Side-chain variants of a minibinder against RecR

The starting design was a 77-residue minibinder that laid a four-stranded sheet against a helical surface of recombination protein RecR from Alphaproteobacteria. None of the binders was made or assayed, so all structures and binding effects are predictions.

Target sequence: MGGPELEQLIALLARLPGLGPRSARRAALRLLQQPETRLLPLAAAMQNAARAVKTCRVCGNLDSADPCSVCTDPSRENGLICVVESVGDLWAMDRAGIYRGLYHVLGGVLSALAGTGPDALNWPALMRRIESSRPSATPVTEVILALGATVDGATTAHWLAEQLRPMGVSVTRLAQGIPIGGALDVLDDGTLAAAMRARRSA

Starting design: MTPEERARALAEAAARRIADRRNATLEFRELREFLLRGRRVFVGTYLLRNRRTGREAIAMAVVRGRKVFPYVYDIPR

The binder's Phe34, Leu36, Val41, Val43, Met60 and Val62 covered a largely nonpolar patch around target Leu40, Pro41 and Ala44. At one end, binder Arg37 hydrogen-bonded to the target backbone, while binder Arg64 and Phe69 met target Glu36. At the other, binder Glu30, Arg32 and Thr45 faced a polar patch formed by target Gln47, Asn48 and Arg51. Each mutant was compared with the parent sequence, meaning the best design up to that point.

T45Q replaced a threonine on the second strand that hydrogen-bonded to target Asn48. The calculation disfavored the mutant, and the parent was kept. No reliable binding pose emerged. Glutamine can also form hydrogen bonds, but it may be too long for a gap that threonine already spanned.

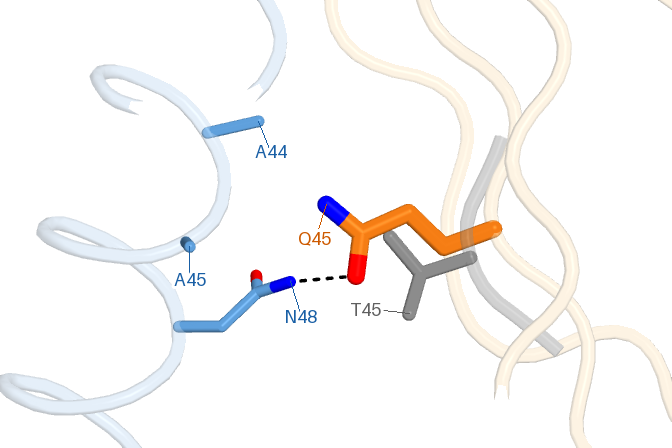
T45Q is shown with the old side chain in gray, the new one in orange, and target Ala44, Ala45 and Asn48 in blue. Throughout, dashed lines are the polar contacts of just the one model drawn; the text goes by what most predictions agree on, which may be fewer bonds.

L36F enlarged a first-strand residue resting against target Pro35 and Leu40. It was neither favored nor disfavored, so leucine stayed. Phenylalanine kept the same partners, and binder Val62 gained a contact with target Leu40. The site apparently had room for a ring but gained little from it.

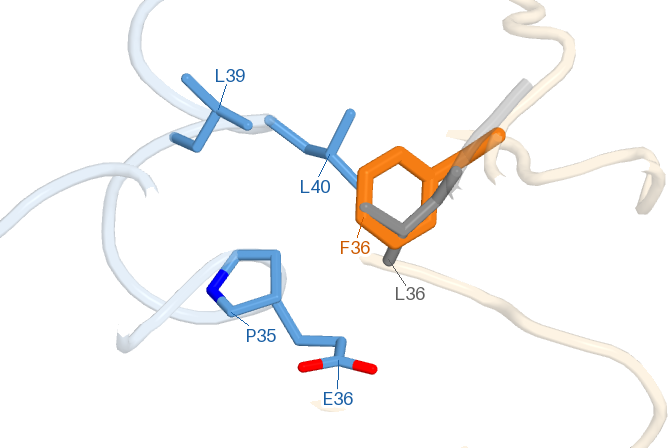
L36F is shown with target Pro35, Glu36, Leu39 and Leu40.

E30A removed a first-strand glutamate that lay against target Asn48 and formed a salt bridge with target Arg51. This mutant was favored by the calculation and became the parent sequence. Ala30 only grazed target Asn48, while binder Arg32 now leaned on target Arg51. The contacts do not readily explain the gain, although an exposed salt bridge may not repay the cost of desolvating and ordering a glutamate.

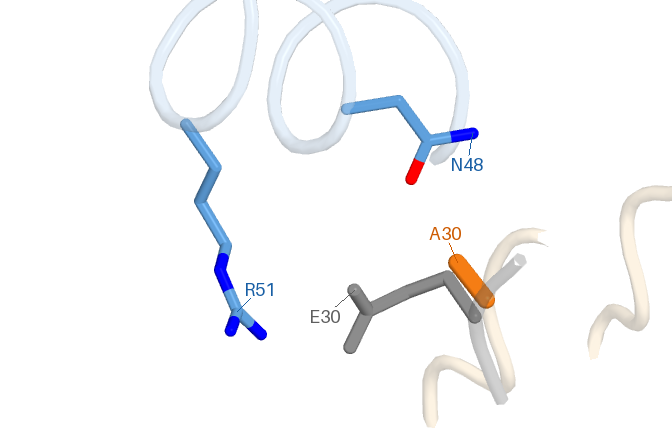
E30A is shown beside target Asn48 and Arg51.

K67R changed a fourth-strand lysine that had no lasting contact with the target. The calculation was indifferent, and the mutation was dropped. Arginine also found no steady partner, which probably explains the result. Binder Arg32 lost its packing against target Arg51 at no evident cost.

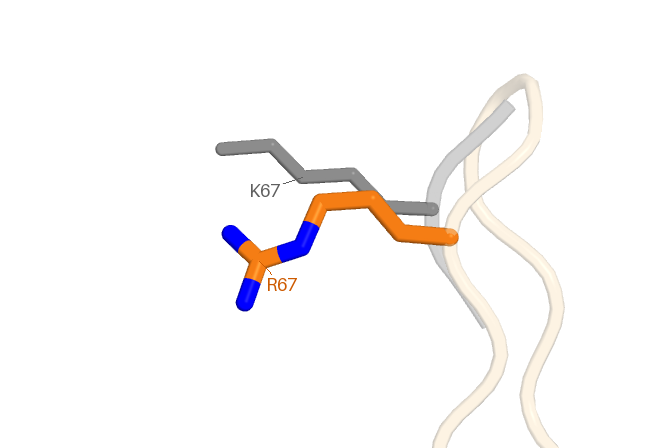
K67R is shown with no target residue near enough to draw.

R37I altered the loop arginine that hydrogen-bonded to the backbone of target Leu32. It was disfavored and set aside. The mutant could not be placed on the target with confidence. An isoleucine side chain cannot donate a hydrogen bond, so the loop probably lost an anchor.

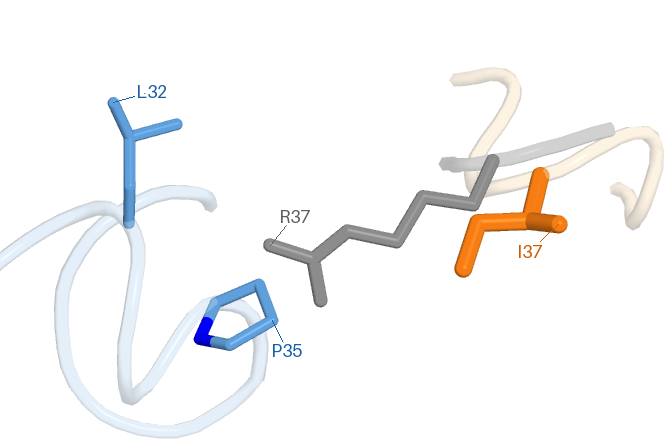
R37I is shown near target Leu32 and Pro35.

F34I replaced the first-strand ring that covered target Leu40, Ala43, Ala44 and Gln47. The calculation strongly disfavored it, and phenylalanine was retained. The modelled complex was uncertain. Alanines leave a shallow surface on a helix, which a broad ring probably fills much better than the smaller, branched isoleucine.

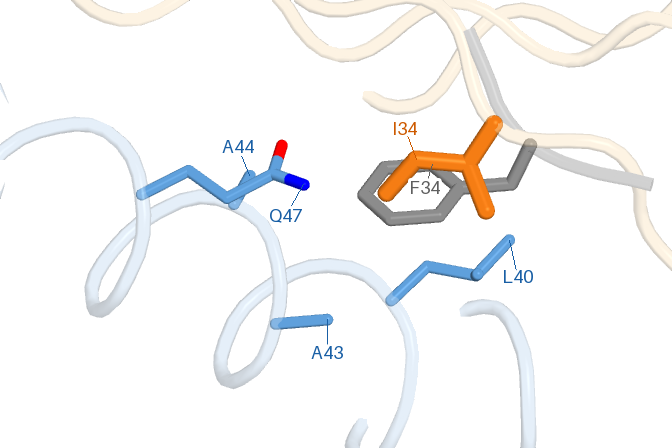
F34I is shown against target Leu40, Ala43, Ala44 and Gln47.

V62R put arginine in place of a third-strand valine that touched target Glu36 and Pro41. This mutant was heavily disfavored and was discarded. It had no dependable pose. Although arginine could in principle pair with the glutamate, its bulk and charge were probably hard to accommodate in a space fitted to valine.

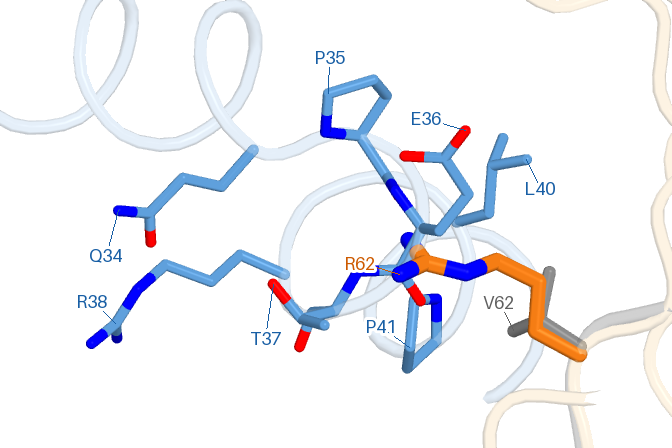
V62R is laid onto the parent's pose, with target residues including Glu36, Thr37, Leu40 and Pro41.

R37V substituted valine for the loop arginine bonded to the backbone of target Leu32. The calculation favored the parent, which was kept. As with isoleucine, the binding geometry was unresolved, suggesting that a smaller nonpolar residue could not make up for the hydrogen bond either.

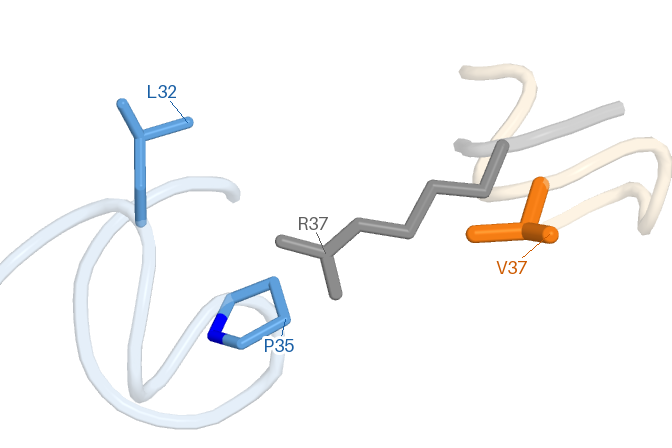
R37V is shown near target Leu32 and Pro35.

R32K changed a first-strand arginine that hydrogen-bonded to target Asn48 and touched target Ala44 and the like-charged Arg51. The mutant was disfavored and not carried forward. No trustworthy pose was obtained. Lysine would preserve the charge repulsion while perhaps losing the packing and hydrogen-bond geometry of the flat guanidinium group.

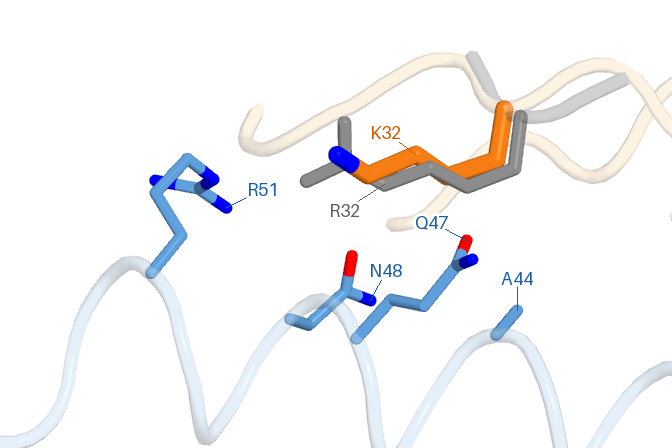
R32K is shown with target Ala44, Gln47, Asn48 and Arg51.

L36F, now in the E30A background, again replaced the leucine on target Pro35 and Leu40. The calculation showed no clear preference, leaving the parent unchanged. The ring kept those contacts, but binder Arg37 lost its bond to target Leu32. The contacts do not explain why that loss was tolerated here, and Arg37 may contribute more than this bond alone.

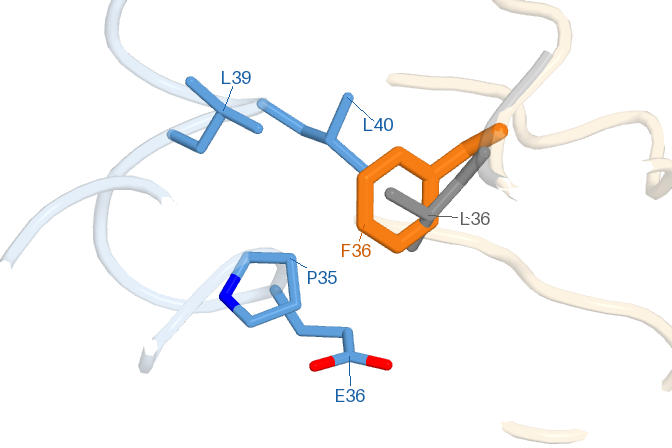
L36F is shown beside target Pro35, Glu36, Leu39 and Leu40.

R32N placed a short, neutral amide where arginine had contacted target Ala44, Asn48 and Arg51. The calculation strongly favored it, making E30A/R32N the parent sequence. Asn32 still rested on target Ala44 and hydrogen-bonded to target Asn48, and it added a hydrogen bond to target Gln47. Unlike lysine, it also removed the positive charge beside target Arg51. Relief of repulsion and a better polar fit probably both contributed.

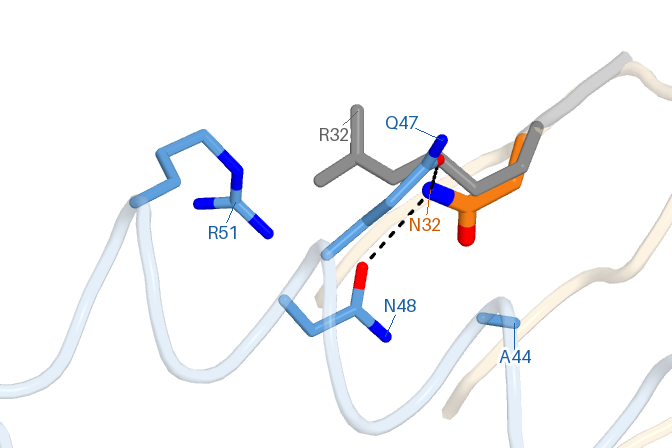
R32N is shown with target Ala44, Gln47, Asn48 and Arg51.

Y71L replaced a fourth-strand tyrosine that made no consistent target contact. It was favored, and E30A/R32N/Y71L became the parent sequence. Leu71 settled against target Thr37 and Pro41, and binder Met60 gained a contact with target Ala45. Leucine apparently fitted where the longer, rigid tyrosine had not, extending the nonpolar interface.

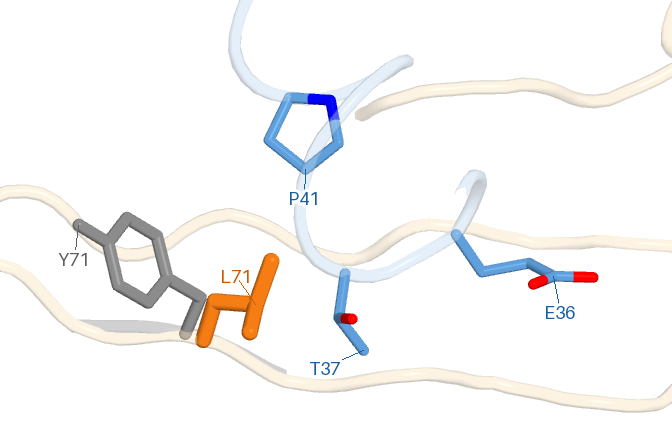
Y71L is shown with target Glu36, Thr37 and Pro41.

Y73L made the same substitution farther along the strand, where tyrosine only brushed target Thr37 and Pro41. The mutant came out about level with the parent and was not adopted. Leu73 had no stable target contact, binder Met60 lost target Ala45, and binder Leu71 lost target Thr37. Position 73 seemed peripheral, and those lost contacts were probably not decisive.

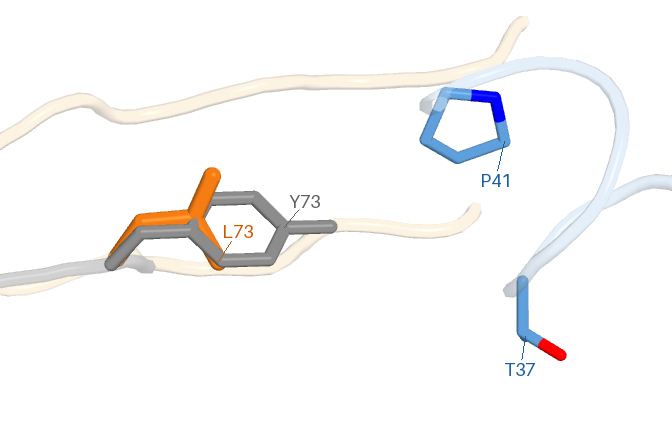
Y73L is shown near target Thr37 and Pro41.

R37I was then applied to E30A/R32N/Y71L, where the arginine still bonded to the backbone of target Leu32. The calculation again disfavored it, and arginine stayed. Ile37 did not engage the target steadily, and binder Leu36 lost its contact with target Leu40. The arginine may therefore help seat the neighboring strand.

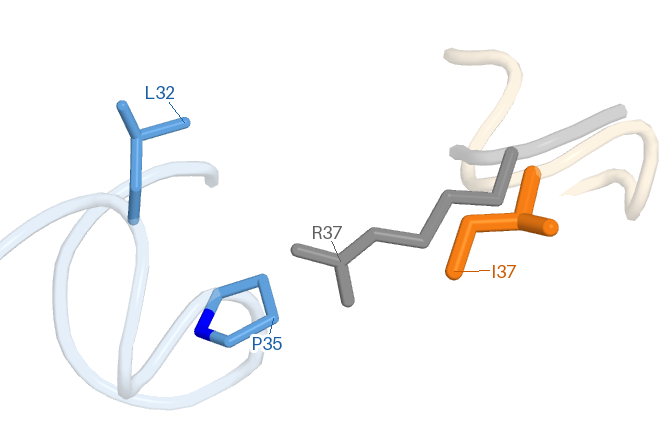
R37I is shown with target Leu32 and Pro35.

R64K exchanged the third-strand arginine that formed a salt bridge with target Glu36. Neither residue was clearly favored over the other, so the parent stood. Lysine kept the salt bridge and also lay against the glutamate, suggesting that either positive side chain could serve.

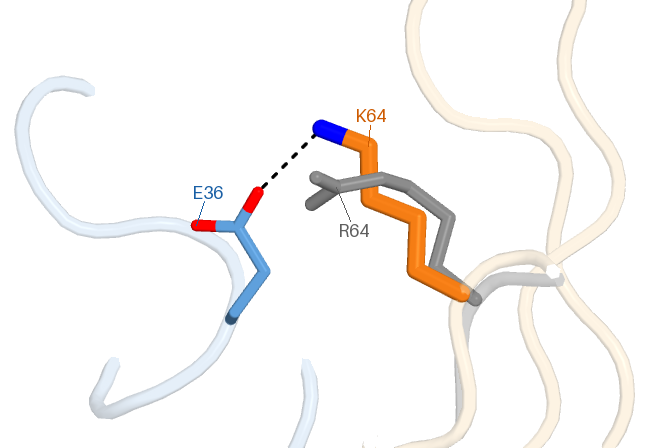
R64K is shown beside target Glu36.

The best design overall was E30A/R32N/Y71L, which the calculation strongly favored over the start and whose interface was predicted with confidence.

Final design: MTPEERARALAEAAARRIADRRNATLEFRALNEFLLRGRRVFVGTYLLRNRRTGREAIAMAVVRGRKVFPLVYDIPR

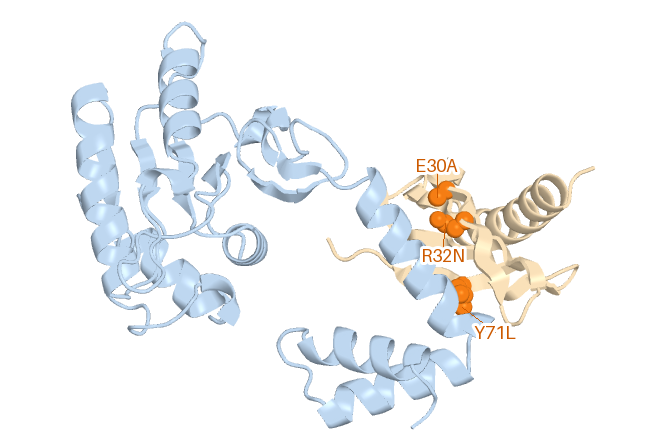
The final complex is shown with the target in pale blue, the binder in pale orange, and the side chains changed by E30A/R32N/Y71L as orange spheres.

Against this surface of RecR, the predictions favor a closely fitted nonpolar center over target Leu40, Pro41 and Ala44. In the binder, that means a broad ring at Phe34, a compact side chain at Val62, leucine rather than tyrosine at 71, and leucine or phenylalanine at 36. Binder Val41, Val43, Met60 and Phe69 complete the packing but were not varied. Facing target Gln47, Asn48 and Arg51, the predictions favor short, neutral binder residues: Ala30 and the hydrogen-bonding Asn32 and Thr45. Positive charge suits the other end, with binder Arg37 reaching the backbone of target Leu32 and arginine or lysine at binder position 64 pairing with target Glu36. Binder positions 67 and 73 appear to matter little. The predictions argue against a positive charge at binder position 32 or 62, isoleucine at 34, a branched nonpolar residue at 37, and the longer glutamine at 45.